# Mutating a nanobody against a DUF5348 domain-containing protein

The target was a DUF5348 domain-containing protein from Candidatus Hakubella thermalkaliphila.

Target sequence: MMREGVLRYDADLDRWCYDEGDARESLYCGEVIAVRITDHFLWGRVEMDRRRDWYCIFRGKNETVVTLRKGNWYPARMKD

Starting nanobody (VHH): EVQLVESGGGLVQAGGSLRLSCVASGITISEYNMAWYRQPPGNERDWVATITVEGIYYADSVKGRFTVSRDNAKNTLYLQMNSLEPEDTATYYCWDSDDRIWGQGTLVTVSS

Structure prediction before any mutation:
């Protein structure tokens, strides 16, 4: 089952959250997520550096790494 | 230049133990978030564990069997793997979460 939601930075928690409207969940390192960066969802895993900047390591040939920008909302999907 | 070099992989019987090492150069690992990932044959890279200054986090599939530690004097990250199962067969990679750099990997094969 595919869950649909949004990744948003929660300033009170200083943490990125997965928001599906009626529930909000904090992200943890290693979680599998799909994120729409341009016009496609790409599957990857989230990680955090020592400054608490979060990023996604996308699956694929080059394993592209994209930083999650705190001012942005990202359409996202998670599996049950 | 930052380099991560894994070692300690090999062939081991199910139920056995193995300790992997990741020797770092160009960084001081005690100040860094570091991680272990693994890539089973024919599959995508899966998260194993992440060590931060605040704590150590493990994937559910390895909790209780795998332990991450680091030796700051040797600038080395370790993965102690106990009670190994055939499903643990993979190439294991060290990940520098701060510089976003992979090591070259070390192969672990667990035979039944």
């Amino acid at each position: 089952m595919m869950r649909e939601g949004v990744l948003r930075y929660d300033a009170d928690l200083d943490r990125w959250c997965y928001d599906e409207g009626d529930a909000r969940e904090s992200l943890y390192c290693g979680e599998v997520i799909a994120v729409r960066i341009t016009d496609h969802f790409l599957w990857g895993r989230v990680e955090m550096d020592r400054r608490r900047d979060w990023y996604c390591i996308f699956r694929g040939k080059n394993e592209t790494v994209v930083t999650l920008r705190k001012g942005n909302w990202y359409p996202a999907r998670m599996k049950d | 230049e930052v380099q991560l070099v894994e070692s300690g992989g090999g062939l081991v019987q199910a139920g056995g133990s193995l300790r992997l090492s990741c020797v770092a150069s160009g960084i001081t690992i005690s100040e860094y978030n570091m991680a272990w990932y693994r890539q089973p044959p024919g599959n995508e890279r899966d998260w194993v564990a992440t060590i931060t200054v605040e704590g150590i986090y493990y994937a559910d599939s390895v909790k209780g069997r795998f332990t991450v530690s680091r030796d700051n004097a040797k600038n080395t990250l370790y993965l102690q793997m106990n009670s190994l199962e055939p499903e643990d067969t993979a190439t294991y990679y060290c990940w520098d979460s701060d510089d976003r750099i992979w090591g070259q990997g070390t192969l672990v094969t667990v035979s039944s």

None of these binders was made or assayed, so all structures and binding effects are predictions. Residues are numbered sequentially along each chain, without an antibody numbering scheme.

## The site

The starting binder lay across the target's strands and neighboring loops. Much of this target surface was charged, including Arg45, Glu47, Asp49, Arg50 and Arg52, while Tyr55, Ile57 and Val65 offered a more hydrophobic patch. All three of the binder's variable loops (CDRs) made contact, as did its framework.

Each mutant was built on, and compared with, the best design so far, called the baseline.

## E31D+A35P+R100Q

In CDR1, Glu31 grazed target Arg50 and Ala35 grazed target Glu47. In CDR3, Arg100 lay against target Tyr55 and Val65 and hydrogen-bonded to target Thr67.

Against the starting baseline, predicted binding came out far worse. No reliable complex emerged. Proline may have distorted the backbone, or glutamine may have lacked arginine's reach, but the effects could not be separated.

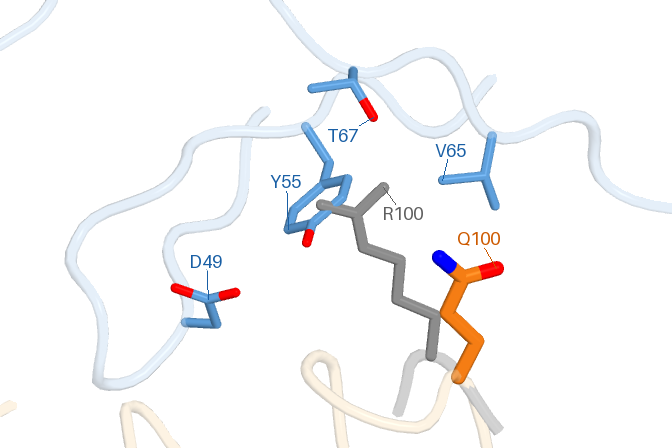
R100Q, with the old side chain in gray, the new one in orange, and target Asp49, Tyr55, Val65 and Thr67 in blue. These views use one predicted model apiece and draw its polar contacts as dashes; some don't hold up in repeat predictions, and the text doesn't count them.

## E31Q+T50R

Binder Glu31 made only glancing contact with target Arg50. Thr50, in CDR2, touched target Cys29 and hydrogen-bonded to target Glu47.

In terms of predicted binding, this mutant was an improvement, and it became the baseline. Binder Gln31 remained peripheral, while binder Arg50 kept the Cys29 contact and formed a salt bridge with target Glu47. Binder Ser97 also gained a hydrogen bond to that glutamate. Giving the acid a positive partner was the likeliest benefit, although T50R was not tried alone.

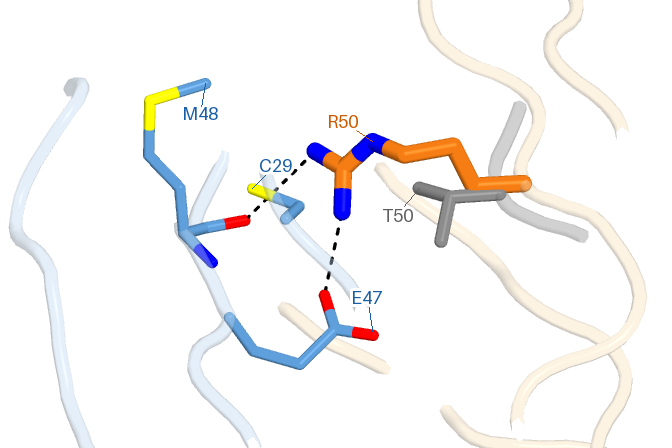
T50R beside target Cys29, Glu47 and Met48.

## A35M+S97R+R100W

Binder Ala35 sat at the edge of target Glu47. Binder Ser97 hydrogen-bonded to that glutamate and, through its backbone, to target Tyr55. Binder Arg100 contacted target Tyr55, Val65 and Thr67.

The sequence containing these mutations was predicted to bind far more loosely, and it could not be placed with confidence. Three bulkier side chains may have overcrowded the interface.

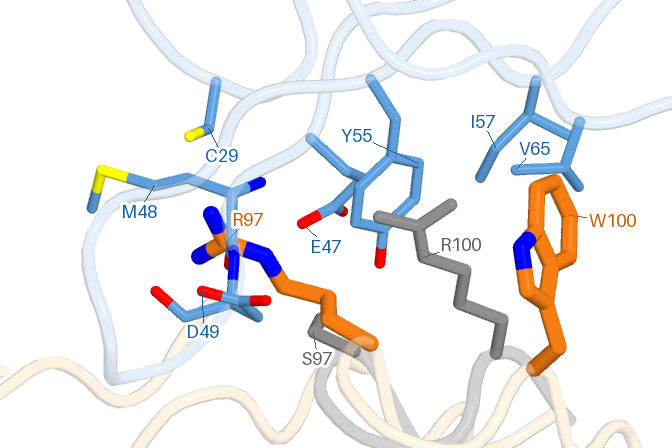
R100W and S97R overlaid on the earlier pose, near target Glu47, Tyr55, Ile57 and Val65.

## Y32N+E54Y

In CDR1, Tyr32 rested against target Arg50, and in CDR2, Glu54 formed a salt bridge with target Arg52.

Relative to the baseline, the pair left the modelled association about the same and was not kept. Binder Asn32 hydrogen-bonded to target Arg50, whereas binder Tyr54 found no lasting partner. A gain may have offset a loss, or both changes may have mattered little.

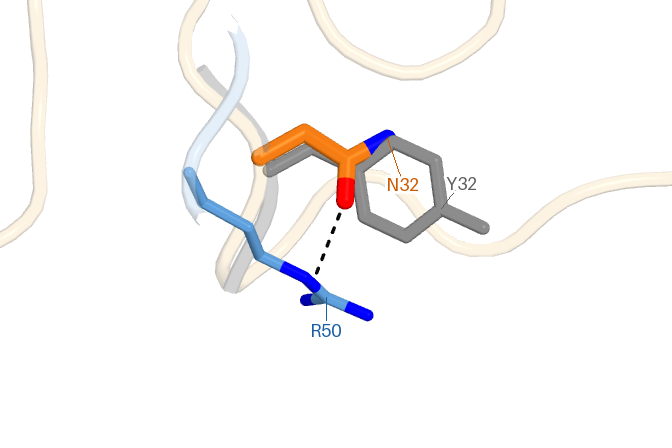
Y32N beside target Arg50.

## A35I

The small methyl group of binder Ala35 scarcely reached target Glu47.

The A35I mutant behaved in the predictions as roughly equivalent to the baseline, so alanine stayed. Isoleucine also hardly touched the glutamate, which lost close contacts with binder Tyr37 and Trp95 and its hydrogen bond to binder Ser97. Gains elsewhere, including a salt bridge from binder Glu54 to target Arg15, may have compensated.

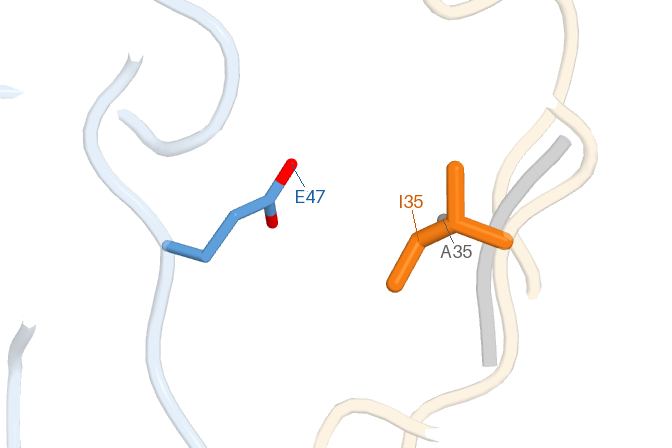
A35I beside target Glu47.

## R100W

Binder Arg100 stretched along target Tyr55 and Val65 and hydrogen-bonded to target Thr67.

The computed comparison with the baseline was far worse for R100W. With no dependable binding geometry, the cause was uncertain, but a rigid indole probably could not reproduce arginine's flexible stem and charged, hydrogen-bonding tip.

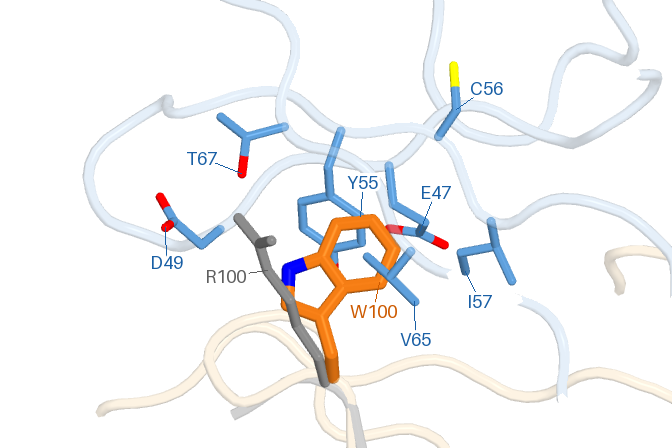
R100W overlaid on the earlier pose, near target Tyr55, Ile57, Val65 and Thr67.

## R50S+S97T+D98F

Binder Arg50 and Ser97 both engaged target Glu47. In CDR3, Asp98 held target Arg50 through a salt bridge and a hydrogen bond to its backbone.

For expected binding, this was a large step backward, leaving no trustworthy complex. The mutations removed the charges behind two salt bridges, a plausible cause that could not be assigned to one position.

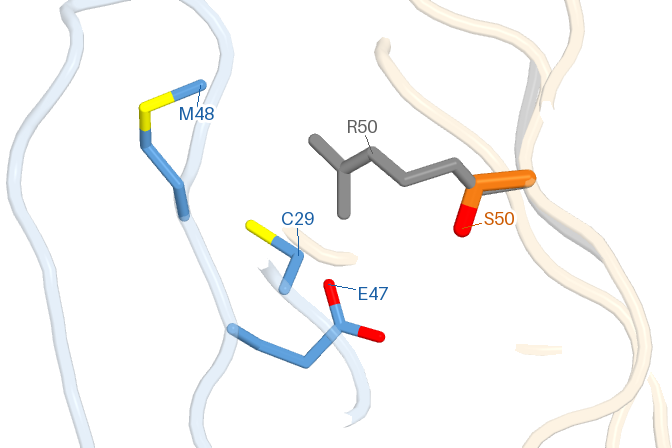
R50S overlaid on the earlier pose, near target Cys29, Glu47 and Met48.

## N33H

In CDR1, Asn33 hydrogen-bonded to the backbone of target Met48 and Asp49 and nestled against target Asp49 and Arg50.

The sequence containing N33H was predicted to bind more loosely than the baseline. Histidine kept most of these contacts but lost the hydrogen bond to target Asp49. Its ring apparently could not match the two backbone groups as the small amide had.

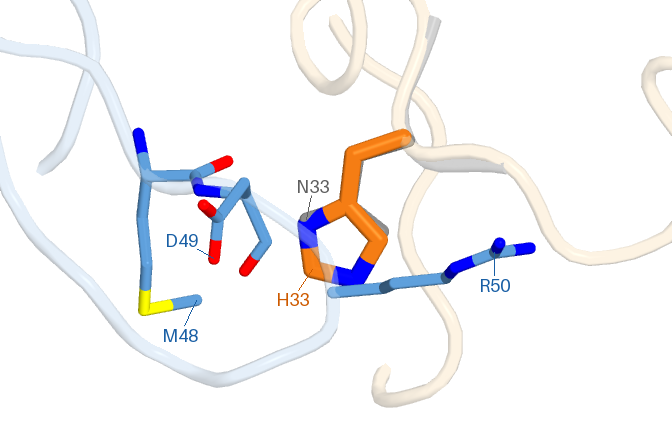
N33H beside target Met48, Asp49 and Arg50.

## R50D+E54P

Both CDR2 residues formed salt bridges, binder Arg50 with target Glu47 and binder Glu54 with target Arg52.

Relative to the baseline, these mutations greatly weakened the predicted association, and no convincing arrangement was found. Aspartate would likely repel target Glu47, while proline removed a charge and may have bent the loop.

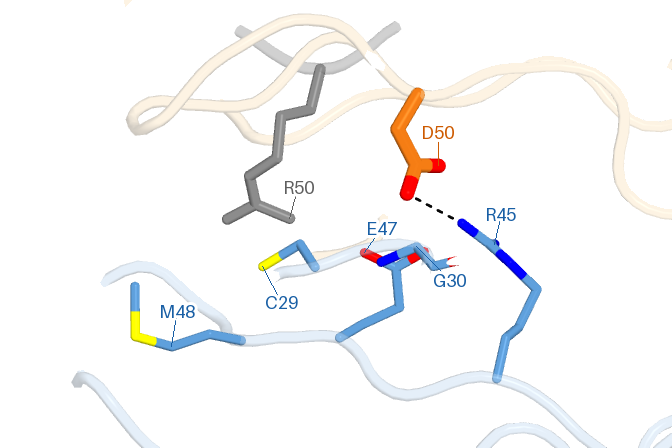
R50D with target Cys29, Gly30, Arg45, Glu47 and Met48.

## N33M

Binder Asn33 made hydrogen bonds to the target backbone at Met48 and Asp49.

The N33M mutant was modelled as a severely compromised binder with no well-defined position on the target. Methionine is longer and has no side-chain amide, so it probably left those backbone groups without a partner.

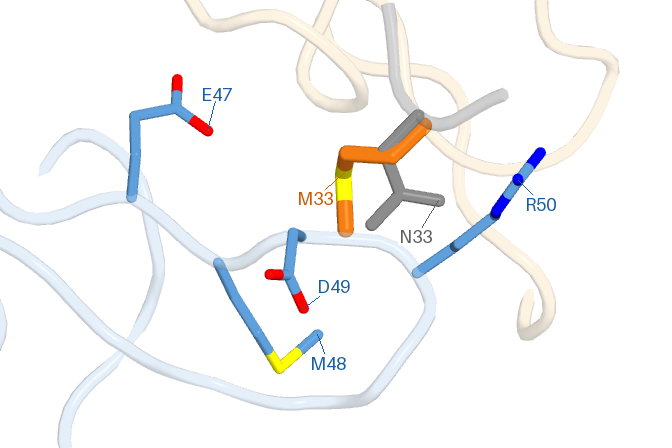
N33M overlaid on the earlier pose, near target Glu47, Met48, Asp49 and Arg50.

## R100L

Binder Arg100 combined close contact at target Tyr55 and Val65 with a polar link to target Thr67.

Set against the baseline, R100L was predicted to be far worse. No credible complex was available to inspect, but the result suggested that a shorter, purely hydrophobic side chain was insufficient here.

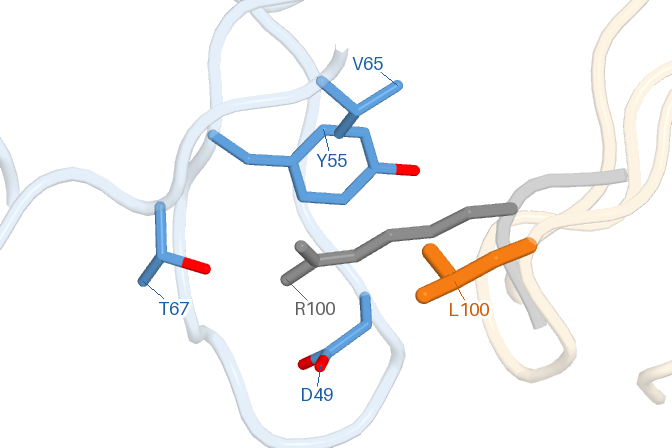
R100L overlaid on the earlier pose, near target Asp49, Tyr55, Val65 and Thr67.

## Q31E+Y32N+S97A

Binder Gln31 brushed target Arg50, and binder Tyr32 leaned on it. Binder Ser97 hydrogen-bonded to target Glu47 and Tyr55.

In terms of predicted binding, the combination was an improvement, and it became the baseline. Target Arg50 now received a salt bridge from binder Glu31 and a hydrogen bond from binder Asn32. Binder Ala97 kept the backbone bond to target Tyr55 but gave up the one to Glu47. The added polar contacts may have outweighed that loss and the loss of binder Glu54's bridge to target Arg52.

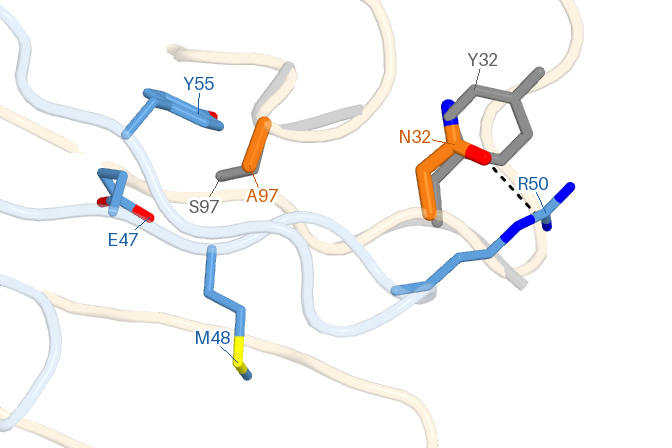
S97A and Y32N with target Glu47, Met48, Arg50 and Tyr55.

## N32Y+R50T

Binder Asn32 hydrogen-bonded to target Arg50. The binder's own Arg50 touched target Cys29, paired with Glu47 and bonded to the backbone of Met48.

The sequence carrying these two reversions was expected to bind more loosely. Binder Thr50 offered target Glu47 a hydrogen bond in place of a salt bridge. Binder Tyr32 merely lay against target Arg50, which also lost its bridge to binder Glu31. Poorer charge pairing at both places was a likely explanation.

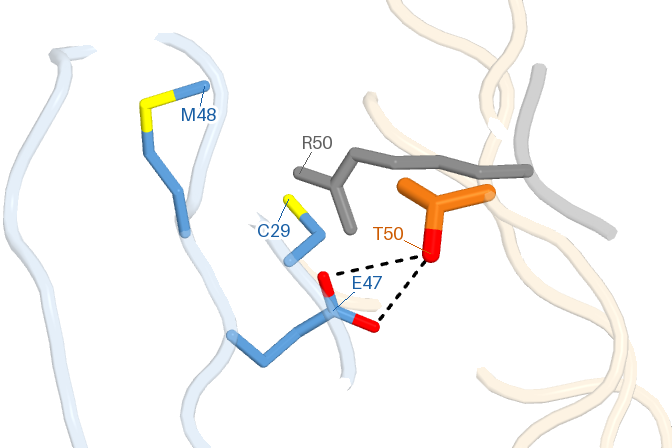
R50T beside target Cys29, Glu47 and Met48.

## N33D+D98H

Binder Asn33 bonded to the backbone of target Met48 and Asp49, and binder Asp98 paired with target Arg50.

Relative to the baseline, the mutations weakened the computed association. The binder shifted, and its Asp33 sat near the like charge of target Glu47 without the former hydrogen bonds. Binder His98 made a backbone hydrogen bond to target Arg50, while binder Asp99 took over the salt bridge. That replacement seemingly could not offset the repulsion and lost bonds.

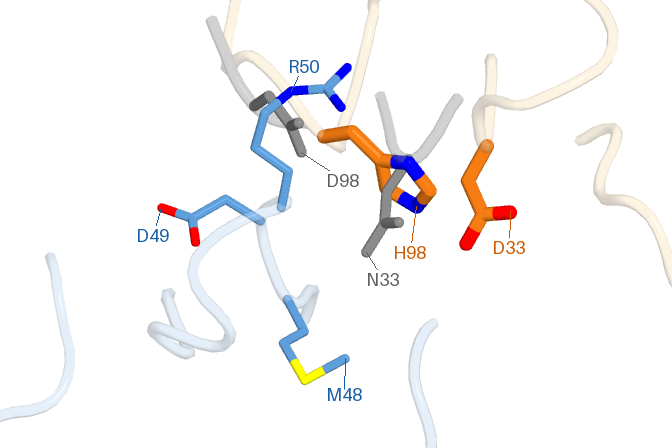
D98H and N33D with target Met48, Asp49 and Arg50.

## N32Y+N33Q

These neighboring binder asparagines both made hydrogen bonds, Asn32 to target Arg50 and Asn33 to the target backbone just before it.

The mutant behaved in the predictions as a much poorer binder. Both new residues touched target Arg50, but the hydrogen bonds vanished, as did that arginine's salt bridges to binder Glu31 and Asp98. Glutamine's extra methylene may have misplaced the amide, although tyrosine could have shared the blame.

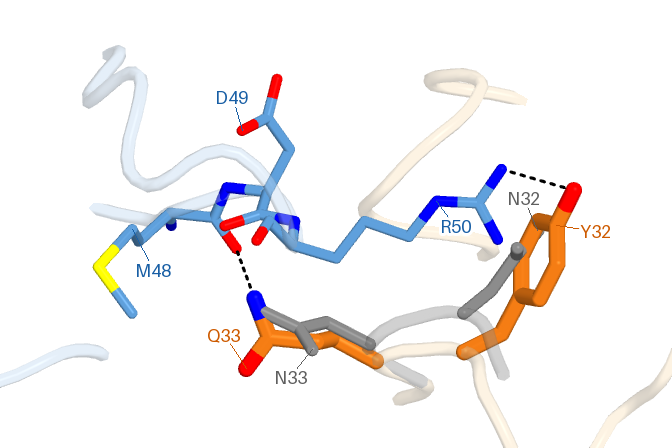
N33Q and N32Y with target Met48, Asp49 and Arg50.

## R50Y+A97L

Binder Arg50 contacted target Cys29, Glu47 and Met48, while the backbone of binder Ala97 bonded to target Tyr55.

Compared with the baseline, the prediction was far worse, with no reliable placement. Tyrosine could not supply a positive charge for target Glu47, and leucine may have been too large for position 97.

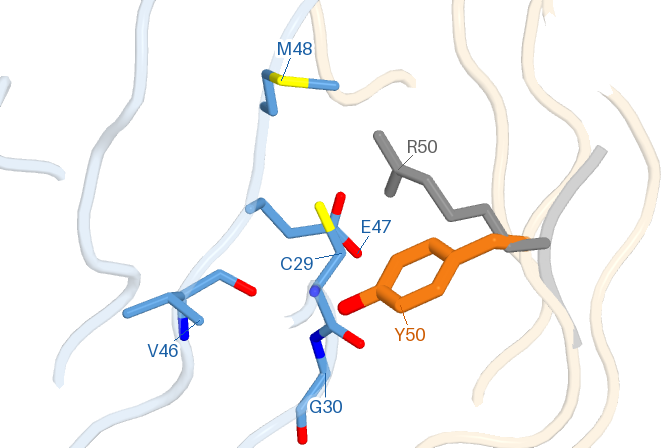
R50Y overlaid on the earlier pose, near target Cys29, Gly30, Glu47 and Met48.

## A35I with Glu31, Asn32 and Ala97 present

In this baseline, binder Ala35 still only skimmed target Glu47.

In terms of modelled binding, A35I was an improvement, and it was carried forward. Isoleucine now fitted against the glutamate, and binder Glu31 and Val53 settled against target Arg50, though a few other contacts were lost.

The same mutation had earlier been neutral, when it cost binder Ser97 a hydrogen bond. Ala97 had no such bond to lose, which may explain the difference, but the two baselines also differed at positions 31 and 32.

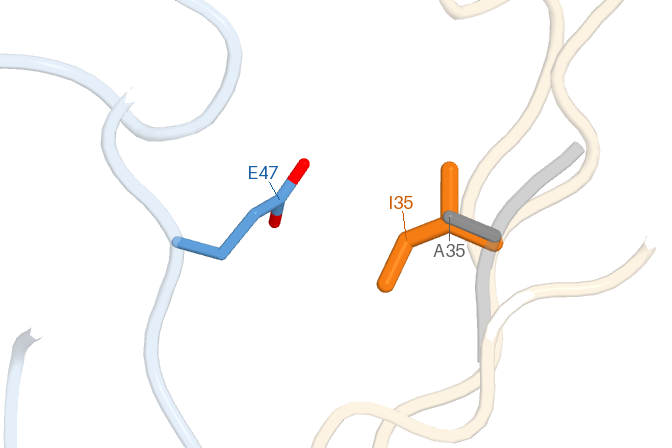
A35I next to target Glu47.

## E54D+R100F

Binder Glu54 now bridged target Arg15 and Arg52 and touched target Met48. Binder Arg100 still contacted target Tyr55, Val65 and Thr67.

The sequence containing this pair was predicted to bind far more loosely. The pose shifted, and binder Asp54 kept both salt bridges but lost contact with target Met48. Binder Phe100 covered target Tyr55, Ile57 and Val65 without bonding to Thr67. Given the single mutants at position 100, losing arginine was the likelier cause.

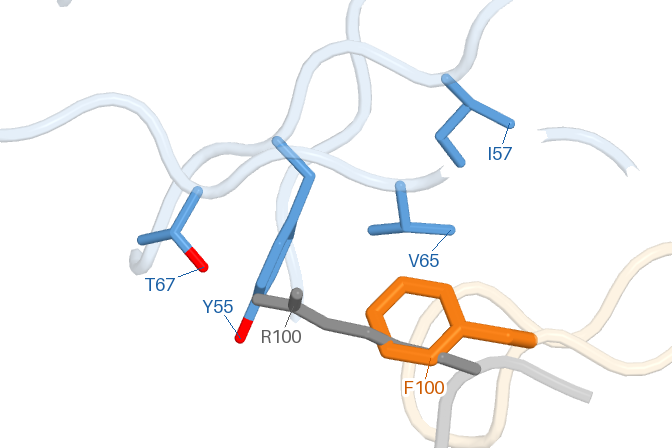
R100F with target Tyr55, Ile57, Val65 and Thr67.

## The final design

The best design overall carried Y32N+A35I+T50R+S97A, with position 31 back at its original glutamate. It was predicted to bind far better than the start, and its interface was modelled with confidence.

Final sequence: EVQLVESGGGLVQAGGSLRLSCVASGITISENNMIWYRQPPGNERDWVARITVEGIYYADSVKGRFTVSRDNAKNTLYLQMNSLEPEDTATYYCWDADDRIWGQGTLVTVSS

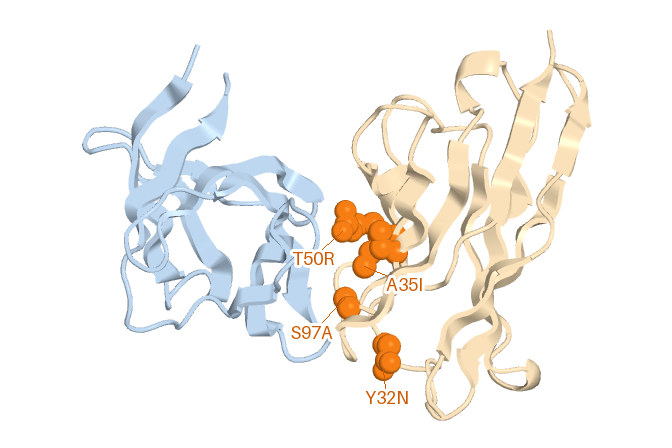
The final complex, with the target in pale blue, the binder in pale orange and the side chains that differ from the start as orange spheres.

## What this target wants from a binder

The predictions favored polar partners for the target's charged residues. For target Glu47, that meant arginine at binder position 50, a hydrogen bond from binder Tyr37 and, depending on the surrounding sequence, isoleucine at 35. For target Arg50, it meant binder Asn32 and Asp98, with Glu31 alongside. Several of these preferences were inferred from combined mutations.

Single mutants gave the clearest support to binder Asn33, a short amide matched to the target backbone, and binder Arg100, which combined a long stem with a polar tip. Every mutant that replaced either was predicted to bind worse.

The favored designs also kept a small residue at binder position 97, while Glu54 appeared more replaceable. Binder Trp95 covered target Tyr55 and Ile57, and framework Arg45 and Asp46 paired with target Glu63 and Arg45, respectively, although these positions were never varied.

The predictions argued against larger or acidic residues at binder position 33 and hydrophobic replacements at 100. With less certainty, they also disfavored bulk at 97 and removing the charge at 50 or 98.